# A minibinder for a DUF3224 domain-containing protein, change by change

Our target was a DUF3224 domain-containing protein from Pseudomonadota.

Target sequence: MQAKGTFDVQLPVHSVAPGTEAAQLSRKAIHKTFQGDLVANSLGEMLASLSTIPGSAGYVAMERVEGNLAGRPGSFVLMHFGIMDRGQRTLTIQVVPDSGTGELEGLSGTMEIDIRDGQHFYLFNYQLMPTR

Starting binder: SEEERKLMKAFLEVKGELIYLAIQGGYNEELDRLLRKYYNRLKNSKYGRRIYEFWQVVKEEHRRRQ

A model of the two together, with the target as the first chain:
């Protein structure tokens, strides 16, 4: 199944855990509003690191999405794993196993992102597996 | 120093947002505008050089894919 649309995102500043400042990681909160086939809000956090070699960096994130997916109310968690390797980027966004609630119980899937003309587009490829 | 701590904090703020958006979408005009804004805040520091170098790699990769 596929769900598509746009989202708005804000990345408010957040302090790292006390005692971890020397690692020089960036920490951001994530606030999203999704439009289209997914009508939802999300809250999450990210950690990011910039390497000394130009164009090499990475981030991880988790966000809880709460709302309606193609007419099905519920919630789920997305996890992000992103790499830039000297300018070449790889990004995986997928549903955390068994994180679906309500009518989204048994949800699995992956999300792809495209950014153009100041808009953030998503394509969510998902499945709803029967519960045991 | 207080000034260095303030610069480091500003760098960590801009770094995270730029990394997130660049990995998700590559180079685009929105990212370019944000990089220009943050570079001007940090341009006379070692952090400004790192932001500029990051920006140049993202732009060059975009050109290569055209």
């Amino acid at each position: 199944m596929q769900a598509k649309g746009t989202f708005d995102v804000q990345l408010p500043v957040h302090s790292v855990a006390p005692g971890t400042e020397a690692a020089q990681l960036s920490r951001k909160a994530i606030h999203k509003t999704f439009q289209g086939d997914l009508v939802a809000n999300s809250l999450g956090e990210m950690l990011a690191s910039l390497s000394t070699i130009p164009g090499s960096a990475g981030y991880v994130a988790m966000e809880r999405v709460e709302g309606n997916l193609a007419g099905r109310p519920g919630s789920f968690v997305l996890m992000h794993f992103g790499i830039m390797d000297r300018g070449q980027r790889t990004l995986t966004i997928q549903v955390v196993p068994d994180s679906g609630t309500g009518e989204l119980e048994g949800l699995s899937g992956t999300m792809e992102i495209d950014i153009r003309d100041g808009q953030h587009f998503y394509l969510f490829n998902y499945q709803l597996m029967p519960t045991r | 120093s207080e000034e260095e701590r303030k610069l480091m904090k500003a760098f960590l703020e801009v770094k995270g947002e730029l990394i997130y958006l660049a990995i998700q979408g590559g180079y685009n005009e929105e990212l370019d505008r944000l990089l220009r804004k943050y570079y001007n805040r940090l341009k006379n520091s070692k952090y400004g050089r790192r932001i500029y170098e990051f920006w140049q790699v993202v732009k060059e990769e975009h050109r290569r894919r055209q």

Every structure here was predicted, and every outcome came from comparing computed interfaces, not from measurement.

## E13V and E30Q

We began with binder E13, which lay against target V13 and hydrogen-bonded through its backbone to target K28, and binder E30, which grazed target H120. With E13V and E30Q applied, predicted binding stayed about flat, and we kept the starting design. Valine preserved both contacts, so the glutamate's charge was probably dispensable. The glutamine only brushed target I115 and G118.

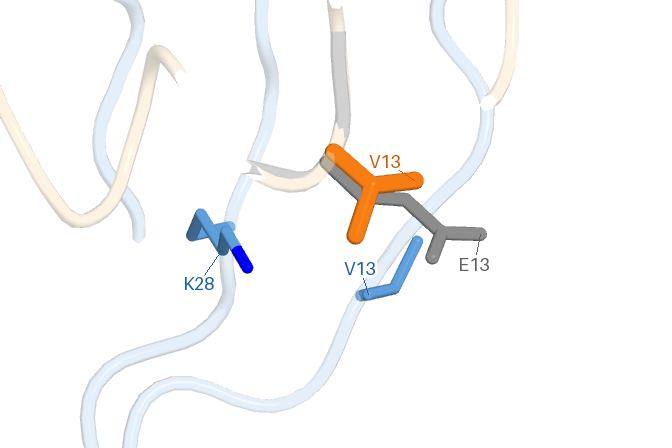
E13V beside target V13 and K28, with the old side chain gray, the new one orange and target residues blue. Throughout, dashed lines are the polar contacts of just the one model drawn; the text follows the consensus of the predictions, so the two can differ.

## F11L, I23T, Q24M and R50S

Binder F11 and R50 both contacted target L50, while binder I23 and Q24 met target Y59 and L91 and bonded through their backbones to target R89. The takeaway for this mutant was that predicted binding deteriorated sharply. Both R89 bonds vanished, as did the hydrogen bonds to Y59 and L50, and the new leucine made no lasting contact. Threonine also covered less surface than isoleucine, so several losses may have added up.

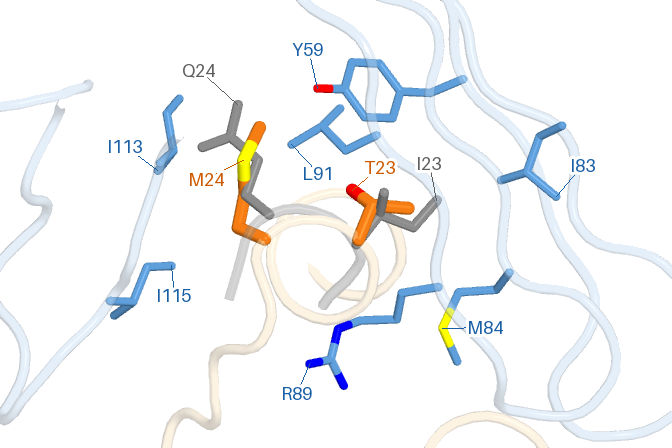
I23T and Q24M among target Y59, M84, R89 and L91.

## G25W and E30W

Binder G25 had skimmed target R89 and I115, and binder E30 target H120. With tryptophan at both positions, we had a weaker predicted hit than the best design so far. W25 reached target I115 and H120, and W30 target D117 and G118, but binder Y20 lost target V9 and binder Q24 lost target I113. The bulky rings may have disturbed existing packing.

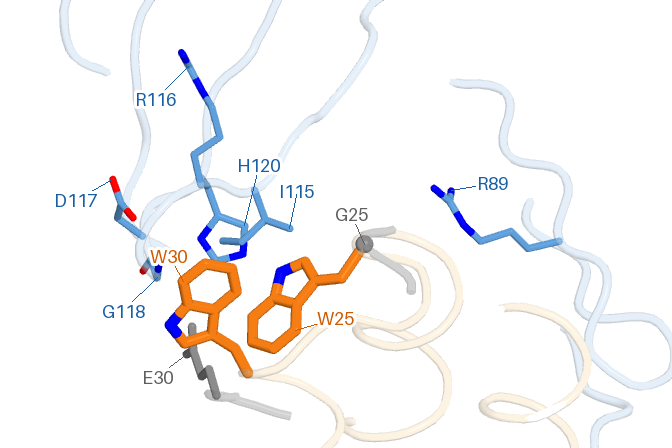
G25W and E30W near target I115, D117, G118 and H120.

## I23Y and G25Q

Binder I23 nestled among target G58, Y59, G82, I83, M84 and L91, with binder G25 lightly touching target R89 and I115. In the model, I23Y and G25Q rendered the binder far less sticky. It could not be placed reliably on the target, leaving no new contacts to read. Perhaps tyrosine was too large for the isoleucine's site, though the glutamine could also have mattered.

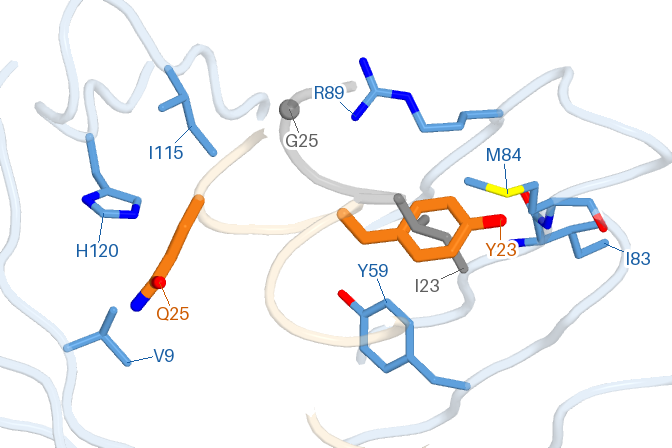
I23Y and G25Q with target Y59, M84, R89 and I115.

## M8L and N28M

Binder M8 had no lasting target contact, while N28, in a binder loop, leaned on target I115. Consider M8L with N28M, which worsened predicted binding. The leucine just reached target Q24, the methionine let go of I115, and the binder's own Q24 lost its backbone bond to target R89. Those losses plausibly outweighed a new contact between binder E30 and target G118.

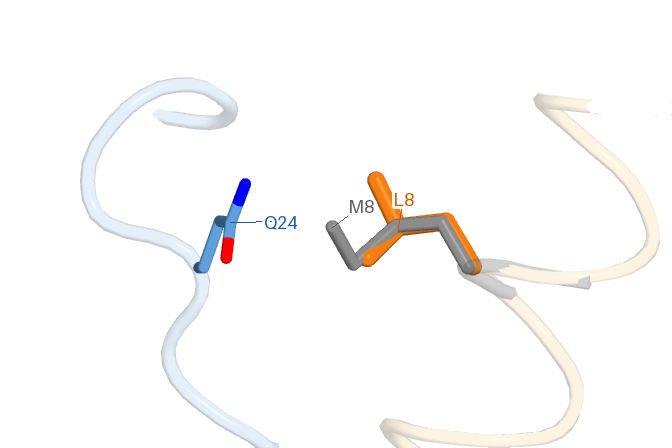
M8L beside target Q24.

## E17F, Y20F, E30V and E61S

Binder E17 rested on target L11, and binder Y20 on target V9, L11, M46 and Y59. Binder E30 grazed target H120, and binder E61 met target G87. When all four changes were applied, predicted binding stayed roughly level, so none was kept. Binder F20 held all of tyrosine's partners except V9, suggesting that the ring mattered more than the hydroxyl. Binder S61 bonded to the G87 backbone, but such gains may have been offset by binder L12 losing its bond to target S26.

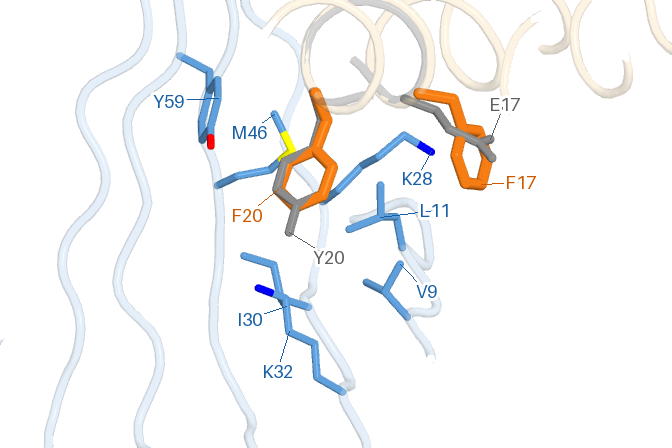
Y20F and E17F among target V9, L11, K28, M46 and Y59.

## M8R and L21R

In the binder's first helix, M8 lacked a steady partner and L21 only skimmed target I115 and H120. The takeaway for M8R and L21R was that predicted binding improved, and this became the best design so far. R8 brushed target Q24, and R21 brushed target V9, L11 and H120. Such light contacts did not explain the gain, and neither arginine could be credited alone.

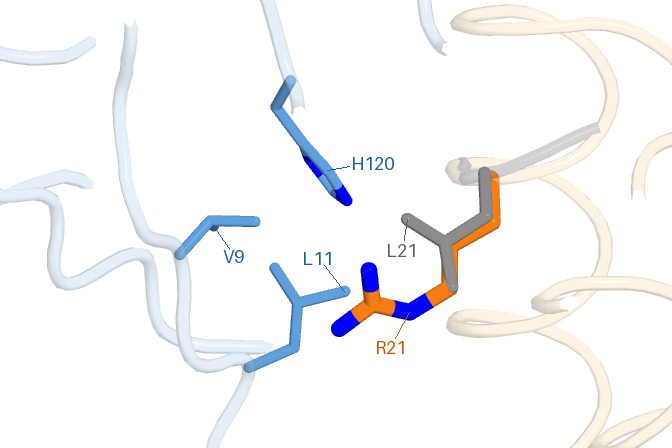
L21R near target V9, L11 and H120.

## G25N and R50P

Binder G25 grazed target R89 and I115, while binder R50, in the third helix, hydrogen-bonded to the backbone of target L50 and S51. The binder with G25N and R50P was a far weaker predicted hit than the best design so far. Asparagine settled against I115, but proline made no lasting contact. Proline could not donate those hydrogen bonds, and it may also have strained the helix.

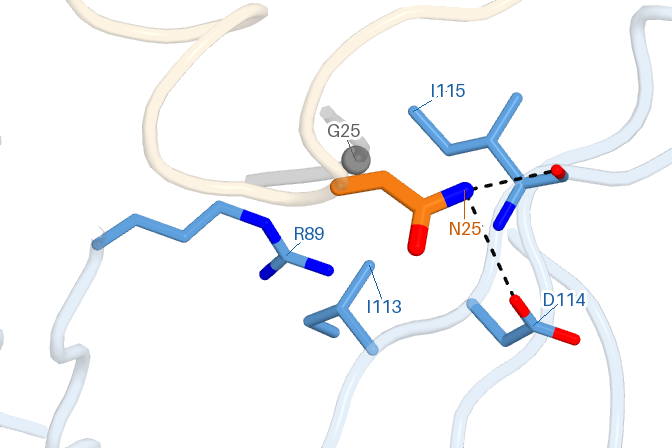
G25N near target R89, I113 and I115.

## R8K, E17L, E30L and E53D

Binder R8 brushed target Q24, binder E17 and E53 rested on target L11 and P54 respectively, and binder E30 now hydrogen-bonded to target H120. Together, these changes left the modelled binder less sticky. Aspartate kept P54, but K8 and L30 had no steady partners and L17 made only glancing contact. Losing the H120 bond was one possible cause.

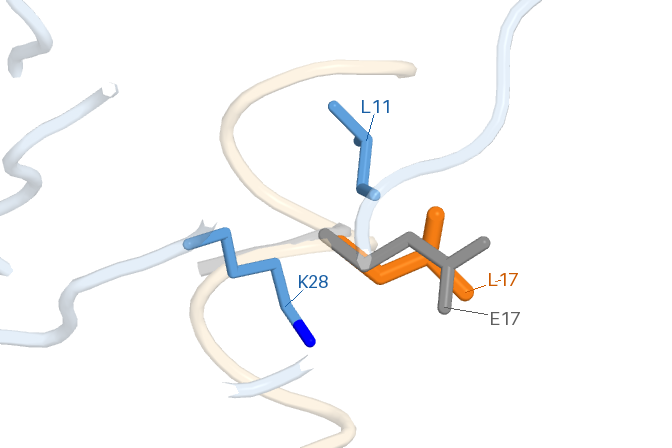
E17L beside target L11 and K28.

## I19L and I23T

Binder I19 lay across target A48, S49, L50 and A57, and binder I23, a helical turn away, sat by target Y59 and M84. Take I19L with I23T, which greatly worsened predicted binding. No dependable bound arrangement emerged. Leucine shifted a branch and threonine introduced a hydroxyl, and either might have spoiled a close hydrophobic fit against the target's strands.

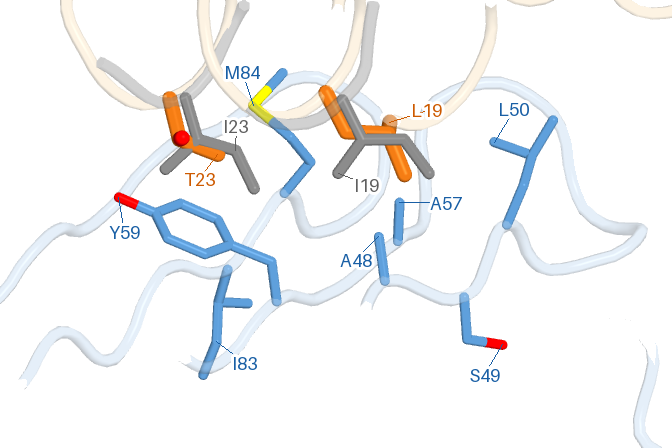
I23T and I19L with target A48, L50, A57, Y59 and M84.

## I23F and R65W

Binder I23 occupied its site by target Y59, M84 and L91, whereas binder R65 had no stable contact. With I23F and R65W applied, predicted binding went down steeply. The tryptophan found no partner either. Phenylalanine reached target A57 but lost L91, while binder I19 lost target S49 and binder Q24 its bond to target R89. The ring probably crowded the site, although it was not tested alone.

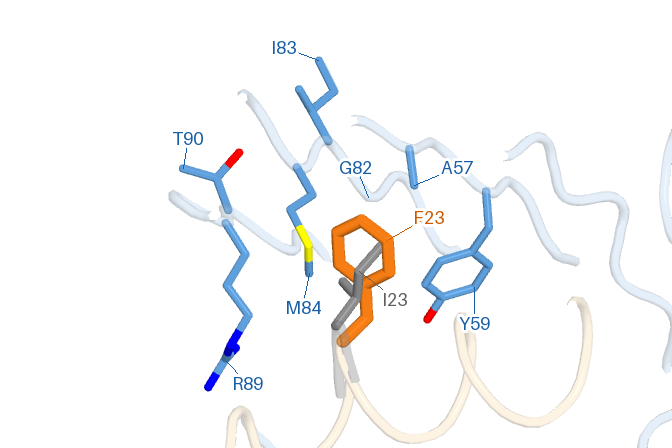
I23F among target A57, Y59, M84 and R89.

## E53I

Binder E53, in the third helix, rested against target P54. The takeaway for E53I was that computed binding deteriorated. Isoleucine still touched P54, while elsewhere binder K15 lost target S26 and binder E61 lost target Q88. The local contact did not explain the drop; glutamate's charge or its greater preference for helices may have helped.

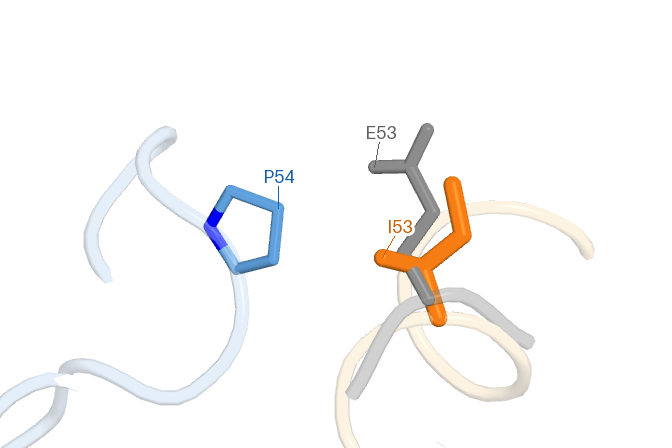
E53I beside target P54.

## K15A

Binder K15 hydrogen-bonded to the backbone of target Q24 and leaned on target S26. The binder with K15A was a stronger predicted hit than the best design so far, and the change was carried forward. Alanine gave up the bond and merely grazed S26, while binder Y20 regained target V9. A small, helix-favoring residue may have let the first helix seat more comfortably.

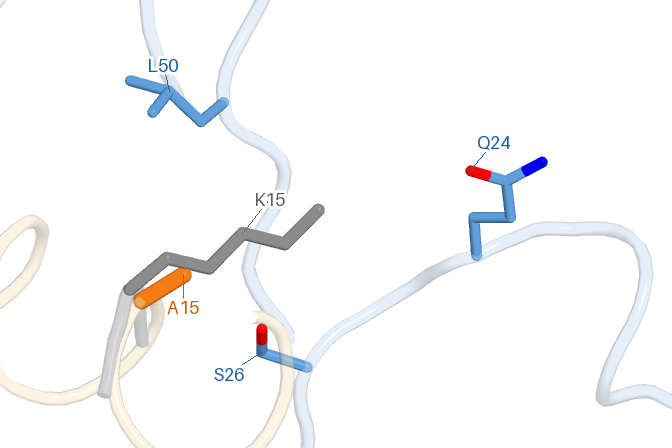
K15A near target Q24, S26 and L50.

## E13D and V58L

Binder E13 contacted target V13 and K28, and binder V58 sat against target M84. In the model, E13D and V58L made the binder neither noticeably more nor less sticky, so the best design so far stood. Both new residues kept the same partners, as seemed reasonable for conservative changes that preserved an acid and a hydrophobe.

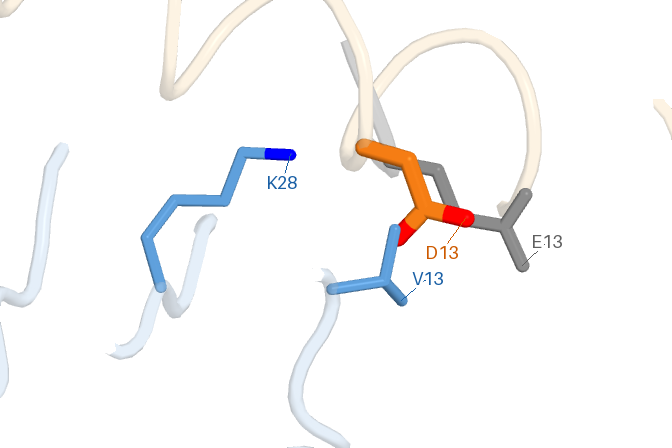
E13D beside target V13 and K28.

## L12R and G25P

Binder L12 lay on target Q24 and bonded through its backbone to target S26, while binder G25 skimmed target R89 and I115. Consider L12R with G25P, which worsened predicted binding severely. Arginine kept leucine's contacts. Proline engaged target I113 and I115, but the backbone bond to R89 moved from binder I23 to A22, suggesting that proline had distorted the end of the helix.

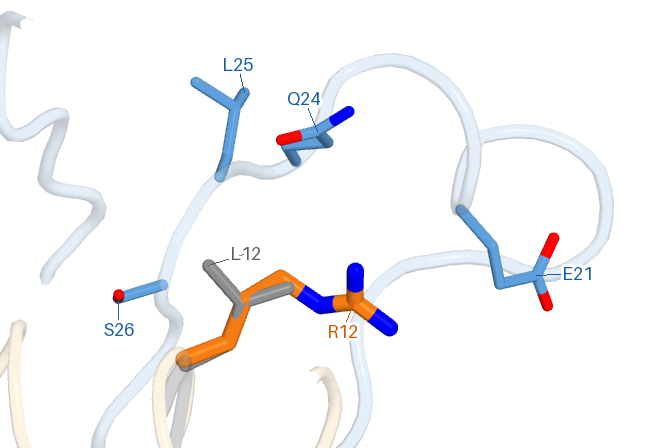
L12R near target Q24, L25 and S26.

## I19R and E53F

Binder I19 covered target A48, S49, L50 and A57, and binder E53 touched target P54. Once I19R and E53F were applied, predicted binding fell a long way. Phenylalanine retained P54, but arginine held only L50 and A57, and binder R50 and F54 both lost L50. A long, charged side chain probably suited this largely nonpolar patch poorly, though losing E53 may have contributed.

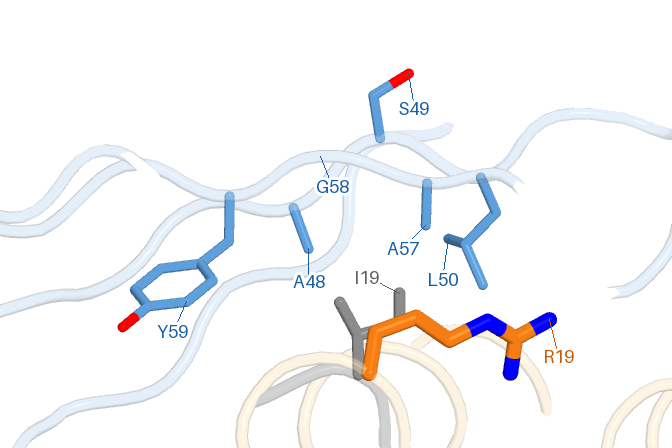
I19R among target A48, S49, L50 and A57.

## E17Y, I19Y, Y20V and R50L

Binder E17 and Y20 shared target L11, binder I19 covered the patch around target A48, and binder R50 bonded to the backbone of target L50. The takeaway here was a large deterioration in predicted binding. Y17 kept L11, but Y19 lost target A48 and S49, V20 lost target V9 and L11, and the leucine could not replace arginine's bond. The damage was probably shared among several changes.

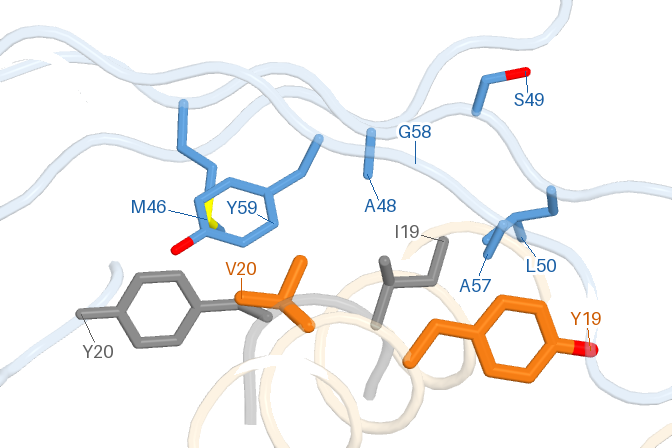
Y20V and I19Y among target M46, A48, L50, A57 and Y59.

## F11Y, A15V, N28E and E30V

Binder F11 rested on target L50, binder A15 and N28 grazed target S26 and I115 respectively, and binder E30 bonded to target H120. This mutant was a weaker predicted hit than the best design so far. Y11 and V15 both met L50, but E28 and V30 had no steady partners. Hydrogen bonds to target H120, R89 and L50 disappeared, perhaps costing more than the added packing returned.

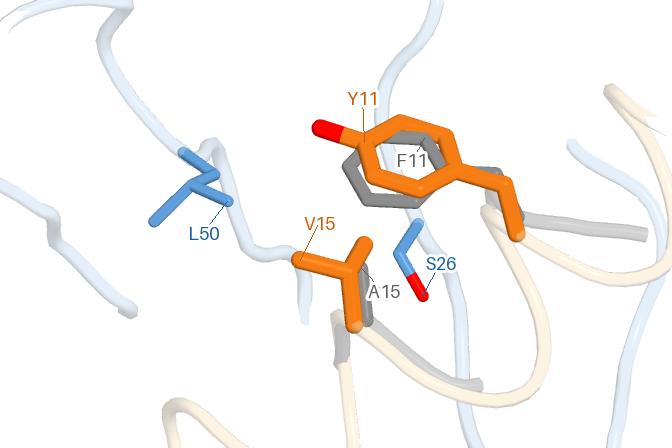
A15V and F11Y near target S26 and L50.

## E13D, E29P, L42F and V58L

Binder E13 contacted target V13 and K28, and binder V58 target M84, while E29 and L42, in the binder's second helix, had no lasting target contact. These changes rendered the modelled binder stickier, and all were kept. L58 stayed on M84, D13 loosened, and P29 and F42 gained no partners. Binder E61 formed a hydrogen bond to target Q88, while binder F11 lost target L50. Since E13D with V58L had been neutral, E29P or L42F may have helped indirectly, through the binder's own shape.

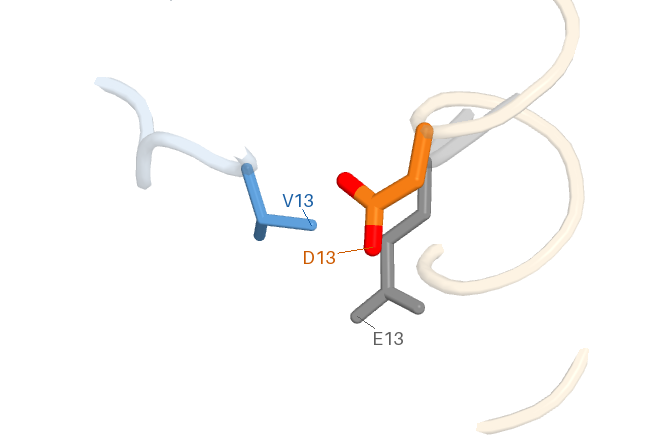
E13D beside target V13.

## M8R, E13D, K15A, L21R, E29P, L42F and V58L together

That mutant was the best overall, with a confidently modelled interface and far better predicted binding than the start.

Final binder: SEEERKLRKAFLDVAGELIYRAIQGGYNPELDRLLRKYYNRFKNSKYGRRIYEFWQVLKEEHRRRQ

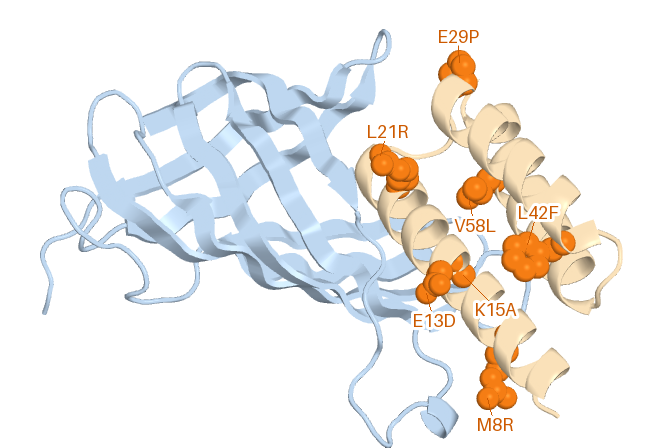
The final complex, with the target pale blue, the binder pale orange and side chains that differ from the start as orange spheres.

So what did this target want? The predictions favored isoleucine at binder positions 19 and 23, against the target strands around L50, Y59 and M84, and an aromatic ring at binder position 20, against target L11 and M46. Around that center they favored keeping binder Q24 for its bonds to target Y59 and R89, binder R50 for the target L50 backbone, and binder E53 beside target P54. Binder F54 and a valine or leucine at 58 covered target M84. Alanine was preferred to lysine at binder position 15, while position 13 was tolerant.

As for what to avoid, every mutant that replaced binder I19, I23 or R50 fared far worse in the predictions, and every one that replaced G25 lost ground, although each carried other changes too. The predictions favored preserving the close hydrophobic fit and its surrounding hydrogen bonds over adding bulk at the edges.